A single tryptophan lies on a helix of the target, an HTH cro/C1-type domain-containing protein, in a surface that mixes hydrophobic and charged side chains. The binder was a nanobody, whose three variable loops are called CDR1, CDR2 and CDR3. All structures and binding outcomes described here were computed, not measured.

Target sequence: METISQRLKQKREEMNLSQDQLAKLAGMKQQSLQAIEAGTTKRPRYLVELARALKCEPEWLLFGDEPNKTTAA

Starting nanobody: QVQLVESGGGLVQAGGSLRLSCAASGSDLDNYMVGWYRQAPGKQRELVAAIVDAGRTTYGDFVKGRFTISRGNAKNTVYLQMNSLSVEDTAVYYCAAERPGGGGRGFQYWGQGTQVTVSS

Computed backbone of the complex, before any changes:
Amino acid sequence: METISQRLKQKREEMNLSQDQLAKLAGMKQQSLQAIEAGTTKRPRYLVELARALKCEPEWLLFGDEPNKTTAA
Amino acid sequence: QVQLVESGGGLVQAGGSLRLSCAASGSDLDNYMVGWYRQAPGKQRELVAAIVDAGRTTYGDFVKGRFTISRGNAKNTVYLQMNSLSVEDTAVYYCAAERPGGGGRGFQYWGQGTQVTVSS
């Protein structure tokens, strides 16, 4: 939960995007993104939409900086 | 290497309009996330607008509906239409792009910037 929240926040801030700005790019409500980053949502459906908007792999959001290696486990 | 070149900047009176262009060489931009950023003297760089490959857009809060980001007919071009300009919009405007699968490291490619100066 917080690991996903932390990676999402890091990527968003690296791109100088607010929560509202990223939510619009992902096609989701700002409040839903806020809940994910706050860790109040356990398994949000929005992870795929967020990965698409951020041009990253869903596995990276789930597992961190080793997306190709973590999928083998 | 992908090179990004901005054009369309210049001097404009308050209330006026400008259209900025970002052209890529060495690659197309149709699969990239593309952003326009600006930096005024003594300020941090801030987001003006961004567009993803799916066509969704976002804008900085200060834009308030005055600017529009769009993709051109050419796959290597992105535009920023700026209307109702004010002195506070004076800055260097940069085009930036993130490639697919970029690994979350921020934008990889940046243009040299184009100056926009709004006189009152």

Residues are numbered sequentially along each chain, not by an antibody scheme, and belong to the binder unless marked as the target's. The starting nanobody could not be placed reliably on the target.

## Variant 1: Pro100

Tryptophan in place of Pro100, in CDR3, was predicted to be detrimental to binding. A large aromatic group replaced a ring that restrains the backbone, but neither design had a dependable pose to explain the loss.

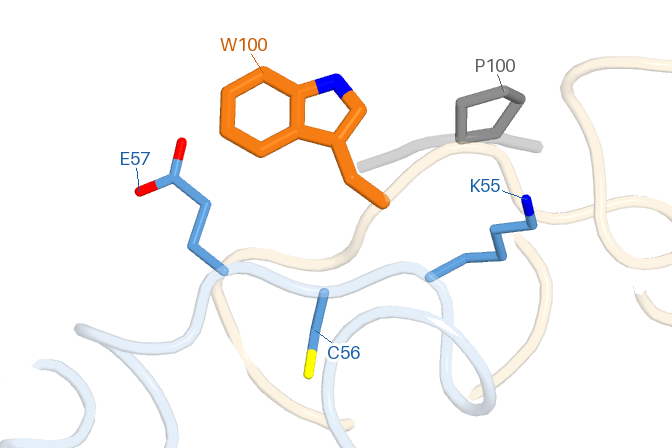
Tryptophan (orange) in place of Pro100 (gray), with target Lys55, Cys56 and Glu57 (blue). Here and below, any dashes link polar atoms that lie close in one sampled model; a bond that most other predictions lack is treated as absent in the text.

## Variant 2: Thr58

When glutamate was introduced in place of Thr58, the computed verdict was impairment. The swap added negative charge to CDR2, whose position on the target remained uncertain. Threonine stayed.

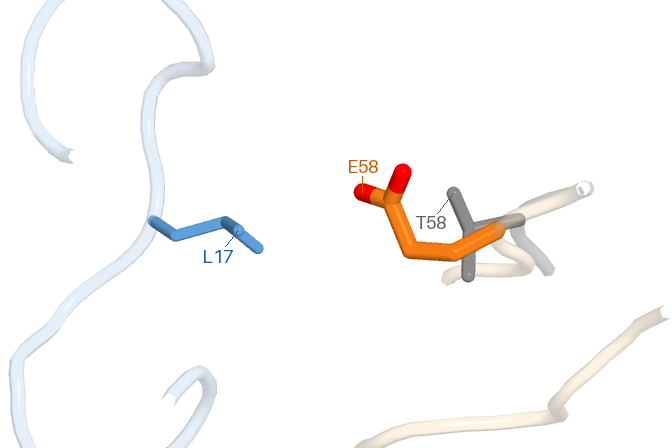
Glutamate in place of Thr58 near target Leu17, with the old binder laid onto the new pose.

## Variant 3: Thr57

For alanine in place of Thr57, predicted binding held steady. Trimming this CDR2 side chain produced no reliable pose, and the swap was not kept.

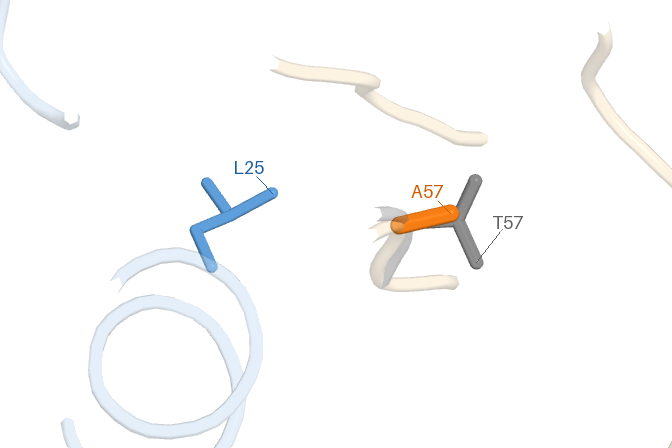
Alanine in place of Thr57, with target Leu25.

## Variant 4: Thr57

With aspartate in place of Thr57, the binder was expected to hold the target about as firmly as before. Adding charge did no more to settle the pose than trimming had, so threonine remained.

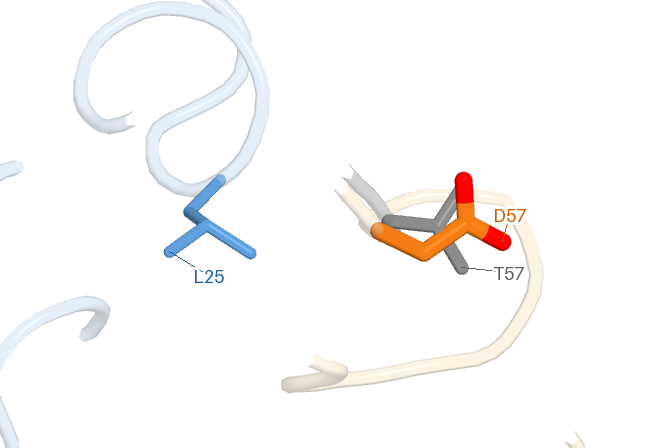
Aspartate in place of Thr57, with target Leu25.

## Variant 5: Gly106

Carrying glutamate in place of Gly106, the modelled complex appeared about as stable as the best design so far. An acidic side chain at this flexible CDR3 position left the interface undefined and was not adopted.

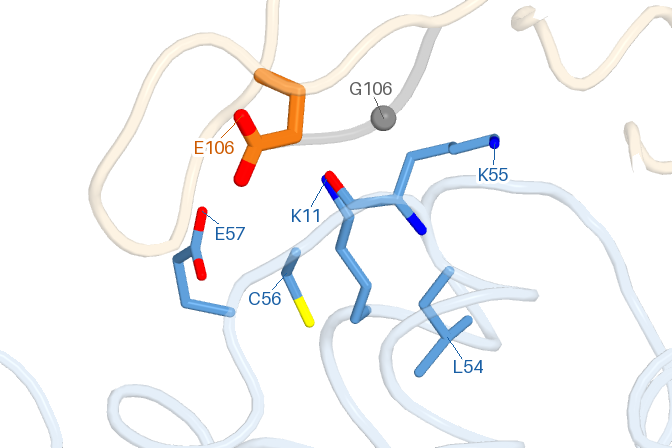
Glutamate in place of Gly106 near target Lys11, Lys55 and Glu57, with the old binder laid onto the new pose.

## Variant 6: Asp53 and Gly104

Bearing serine in place of Asp53 in CDR2 and alanine in place of Gly104 in CDR3, the binder had essentially unchanged predicted strength. No trustworthy contacts emerged, and neither swap was retained.

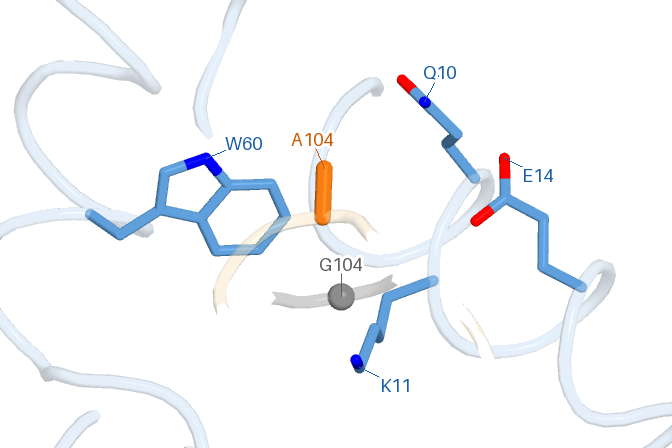
Alanine in place of Gly104, with target Lys11, Glu14 and Trp60.

## Variant 7: Pro100

Arginine in place of Pro100 was computed to be detrimental. Like tryptophan, arginine is much larger than proline, but without a settled pose, bulk was only a possible cause. The starting design still stood.

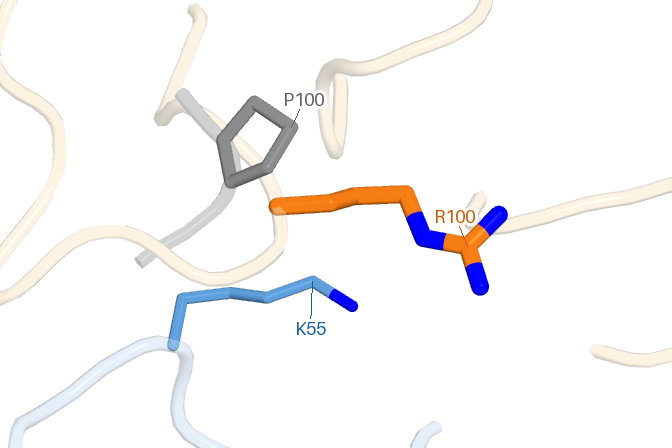
Arginine in place of Pro100 near target Lys55, with the old binder laid onto the new pose.

## Variant 8: Met33

Once phenylalanine was introduced in place of Met33, the predicted verdict was a large improvement. A well-defined pose appeared, with this CDR1 ring against target Met15, Leu17, Leu25 and Lys55. The first three offer a hydrophobic patch, which lysine's hydrocarbon stem can extend. A broad, rigid ring probably covered it better than flexible methionine. This became the best design so far.

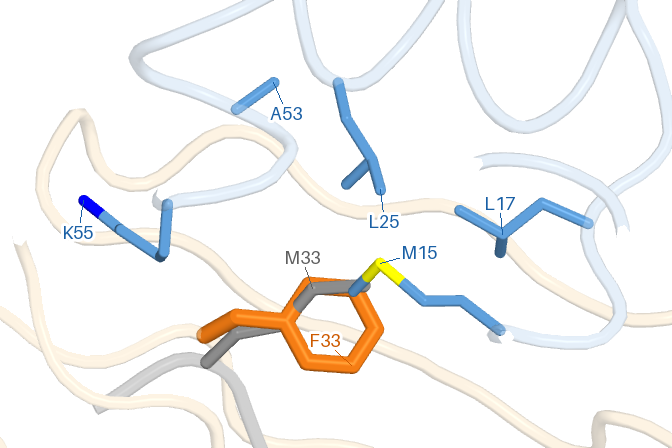
Phenylalanine in place of Met33, with target Met15, Leu17, Leu25 and Lys55.

## Variant 9: Gly104

For phenylalanine in place of Gly104, predicted binding deteriorated. Glycine had only grazed target Lys11, Glu14, Cys56 and Trp60, whereas the ring rested on target Trp60 and Pro67. Glycine's small size or backbone freedom may have been worth more than that packing, and it stayed.

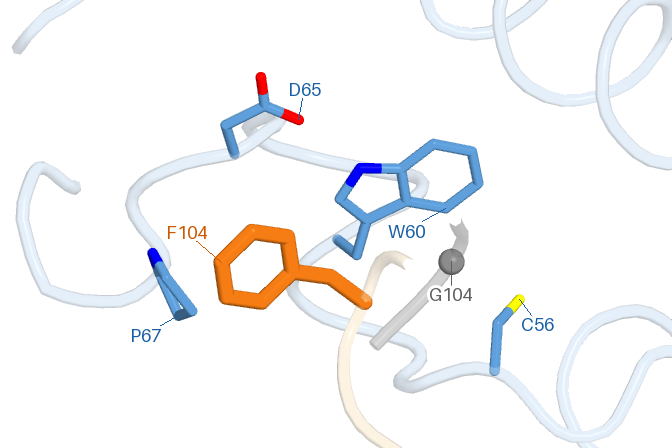
Phenylalanine in place of Gly104, with target Trp60 and Pro67.

## Variant 10: Gly102

With serine in place of Gly102, in CDR3, the binder was predicted to hold the target more firmly. Glycine had made a backbone-to-backbone hydrogen bond with target Lys55, while serine made no lasting contact. A backbone hydrogen bond from Arg45 to target Asn16 also disappeared. These losses did not explain the gain, but the swap was carried forward.

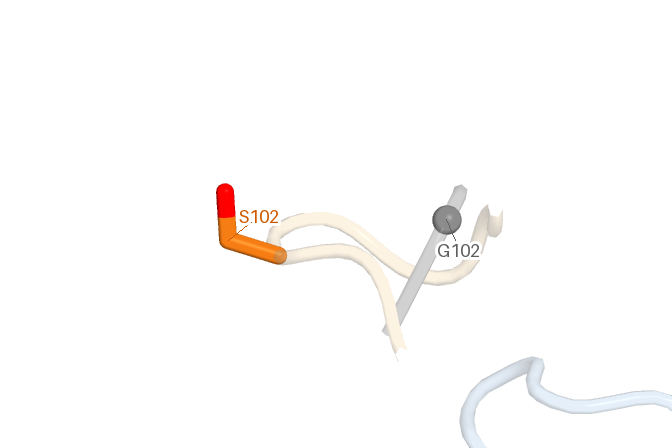
Serine in place of Gly102, with the old binder laid onto the new pose and no target residue near enough to draw.

## Variant 11: Pro100

Carrying alanine in place of Pro100, the computed complex seemed about as stable as the best design so far. Proline had lain against target Lys55; alanine merely brushed target Lys55 and Glu57, and Phe33 lost its contact with that lysine. Proline's packing thus seemed dispensable, although the swap was not kept.

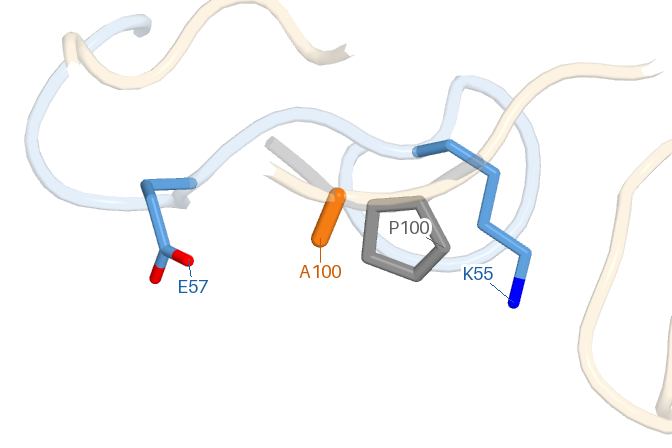
Alanine in place of Pro100, with target Lys55 and Glu57.

## Variant 12: Val52

Bearing methionine in place of Val52, in CDR2, the nanobody was predicted to bind far less strongly. Valine had contacted target Leu25, and methionine also reached target Arg52 and Ala53. Gly103 and Gly104 gained backbone hydrogen bonds to target Glu57 and Lys11, respectively, but Tyr37 and Glu98 both came away from target Met15. The longer side chain may have shifted the binder on the hydrophobic patch. Valine stayed.

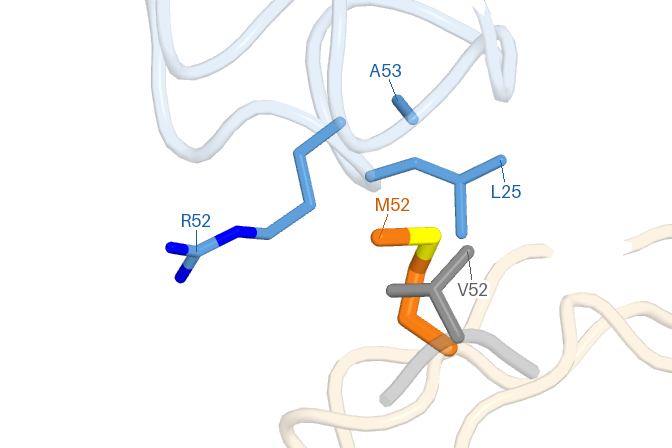
Methionine in place of Val52, with target Leu25, Arg52 and Ala53.

## Variant 13: Thr58 and Gly101

Histidine in place of Thr58, together with tryptophan in place of Gly101, was highly detrimental to predicted binding. Threonine had hydrogen-bonded to the backbone of target Gln21 and nestled against target Gln21 and Leu25, while Gly101 in CDR3 had skimmed target Lys55 and Glu57. The variant could no longer be placed reliably. Either larger side chain might have crowded the interface, and both were dropped.

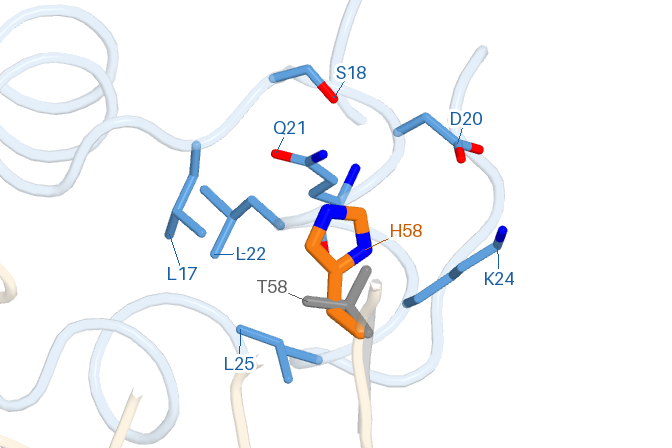
Histidine in place of Thr58 near target Gln21 and Leu25, with the variant laid onto the earlier pose.

## Variant 14: Arg105

When leucine was introduced in place of Arg105, the computed verdict was impairment. This CDR3 arginine had lain against target Trp60 and formed a salt bridge with target Asp65. Leucine, shorter and uncharged, found no steady partner. New packing between Asp53 and target Arg52 apparently did not compensate, so arginine was retained.

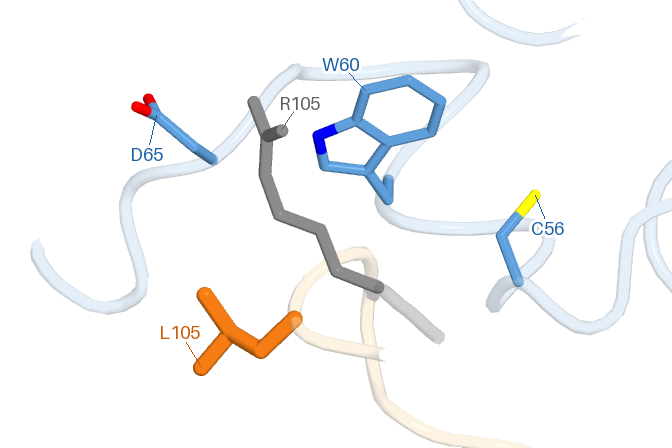
Leucine in place of Arg105, with target Trp60 and Asp65.

## Variant 15: Arg56

For leucine in place of Arg56, predicted binding deteriorated sharply. The CDR2 arginine had stretched across target Leu25, Ala26 and Gly27, where a helix gives way to a loop; with leucine, the pose became uncertain. Arginine's reach may have mattered more here than added hydrophobicity. The swap was discarded.

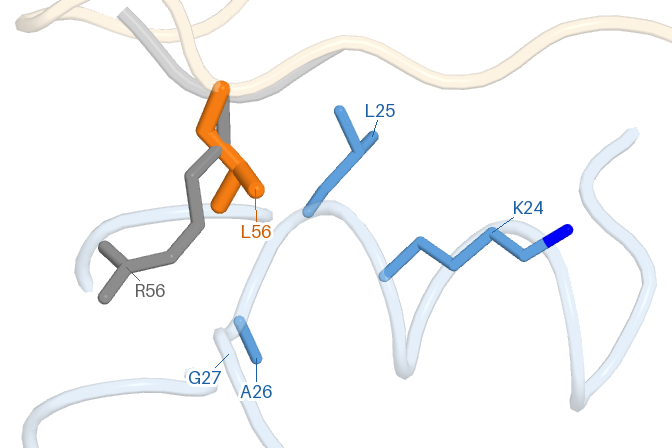
Leucine in place of Arg56 near target Leu25, Ala26 and Gly27, with the variant laid onto the earlier pose.

## Variant 16: Phe33 and Asp53

With methionine in place of Phe33 and serine in place of Asp53, the binder was expected to hold the target far less firmly. The swaps removed the ring covering the hydrophobic patch and the carboxylate bridging to target Arg52 and Lys55, and no dependable pose remained. Variant 8 suggested that losing the ring could have sufficed, leaving aspartate's share unknown. Neither swap was kept.

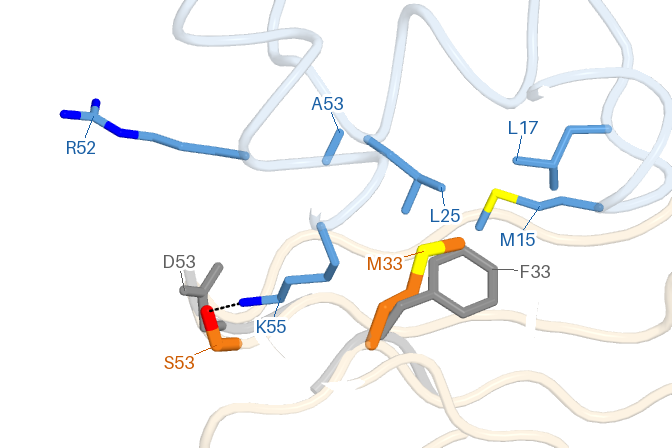
Methionine in place of Phe33 and serine in place of Asp53, with target Met15, Leu25, Arg52 and Lys55.

## Variant 17: Glu98 and Pro100

Carrying isoleucine in place of Glu98 and serine in place of Pro100, both in CDR3, the modelled complex appeared more stable than the best design so far. Isoleucine gave up glutamate's salt bridge with target Lys11 but kept its packing against target Met15 and Lys55. Serine only lightly touched target Lys55 and Cys56, where proline had rested on the lysine.

Elsewhere, Gly103 and Gly104 gained backbone hydrogen bonds to target Glu57 and Lys11, respectively, and Asp53 packed against target Arg52. Isoleucine may have suited the hydrophobic surface, or serine may have freed the loop to settle. Neither swap was tested alone, and both were carried forward.

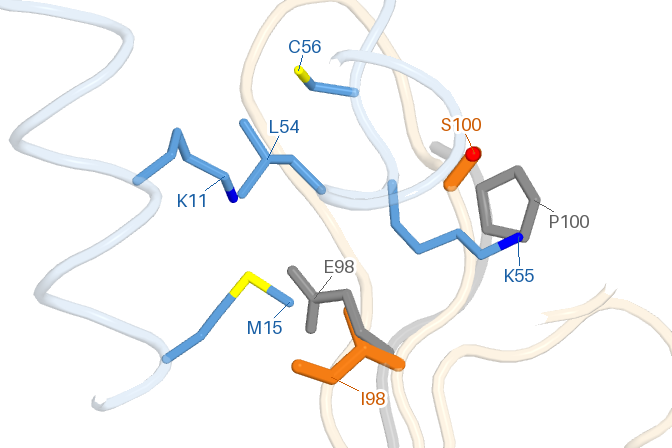
Isoleucine in place of Glu98 and serine in place of Pro100, with target Lys11, Met15 and Lys55.

## Variant 18: Gly104

Bearing alanine in place of Gly104, the nanobody was predicted to bind less strongly. Alanine met target Trp60, but this position's backbone hydrogen bond to target Lys11 vanished, as did the one between Gly103 and target Glu57. As with phenylalanine, a side chain here probably disturbed a loop shape that glycine allowed. Glycine remained.

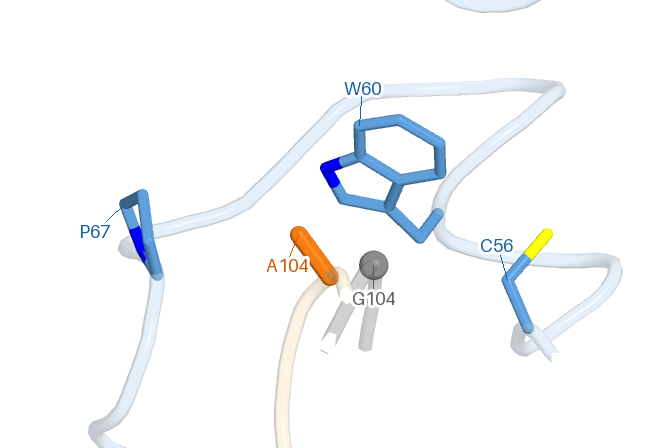
Alanine in place of Gly104, with target Cys56, Trp60 and Pro67.

## Variant 19: Ile98 and Arg105

Glutamate in place of Ile98, combined with glycine in place of Arg105, was computed to be highly detrimental. Position 98 kept its contact with target Lys55 but lost target Met15. Arg105 had by then only grazed target Lys55, and its replacement made backbone hydrogen bonds to target Lys11 and Glu14.

Ala50 gained packing with target Leu25, Phe107 gained it with target Met15, and Gly101 bonded to the backbone of target Lys55. However, the contacts that Asp53, Gly103 and Gly104 had acquired in variant 17 were lost. The loop seemed to have rearranged unfavorably, though neither swap could be singled out, and both were rejected.

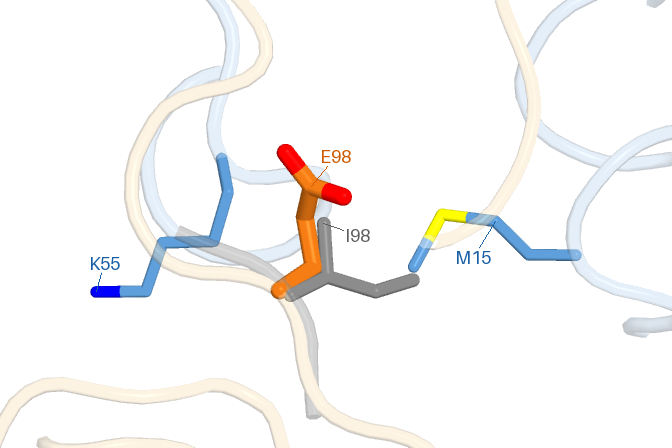
Glutamate in place of Ile98, with target Met15 and Lys55.

## The final design and its interface

Variant 17 was the best overall, with far better predicted binding than the start and a confidently modelled interface. It carried phenylalanine in place of Met33, isoleucine in place of Glu98, serine in place of Pro100 and serine in place of Gly102.

Final nanobody: QVQLVESGGGLVQAGGSLRLSCAASGSDLDNYFVGWYRQAPGKQRELVAAIVDAGRTTYGDFVKGRFTISRGNAKNTVYLQMNSLSVEDTAVYYCAAIRSGSGGRGFQYWGQGTQVTVSS

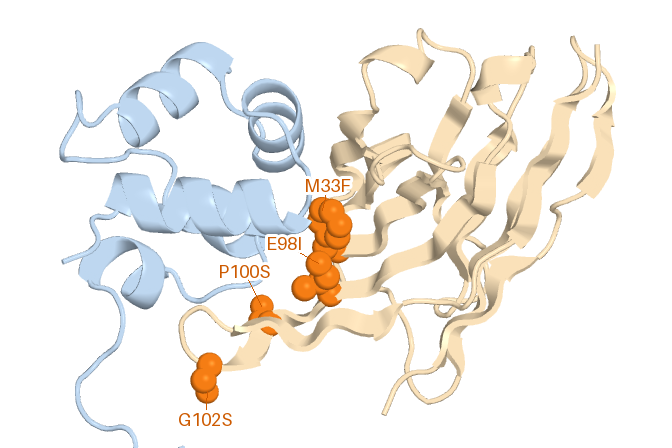
The whole final complex, with the target pale blue, the binder pale orange and side chains that differ from the start as orange spheres.

Above all, the predictions favored covering target Met15, Leu17 and Leu25 with an aromatic ring at binder position 33, supported by Tyr37, Leu47, a compact Val52 and a hydrophobic Ile98. Around that patch, the favored design placed acidic Asp53 against target Arg52 and Lys55, long Arg56 across target Leu25 to Gly27, and small, hydrogen-bonding Thr58 at target Gln21. In CDR3, it had serines at 100 and 102, retained arginine at 105, and used glycines at 103 and 104 for backbone hydrogen bonds to target Glu57 and Lys11.

The predictions disfavored methionine at binder positions 33 and 52, leucine at 56 and 105, and bulky residues at 100, the last tested only before a pose emerged. They also disfavored enlarging 58 and 101 together, and giving up Gly104 for a side chain that reached the target's tryptophan.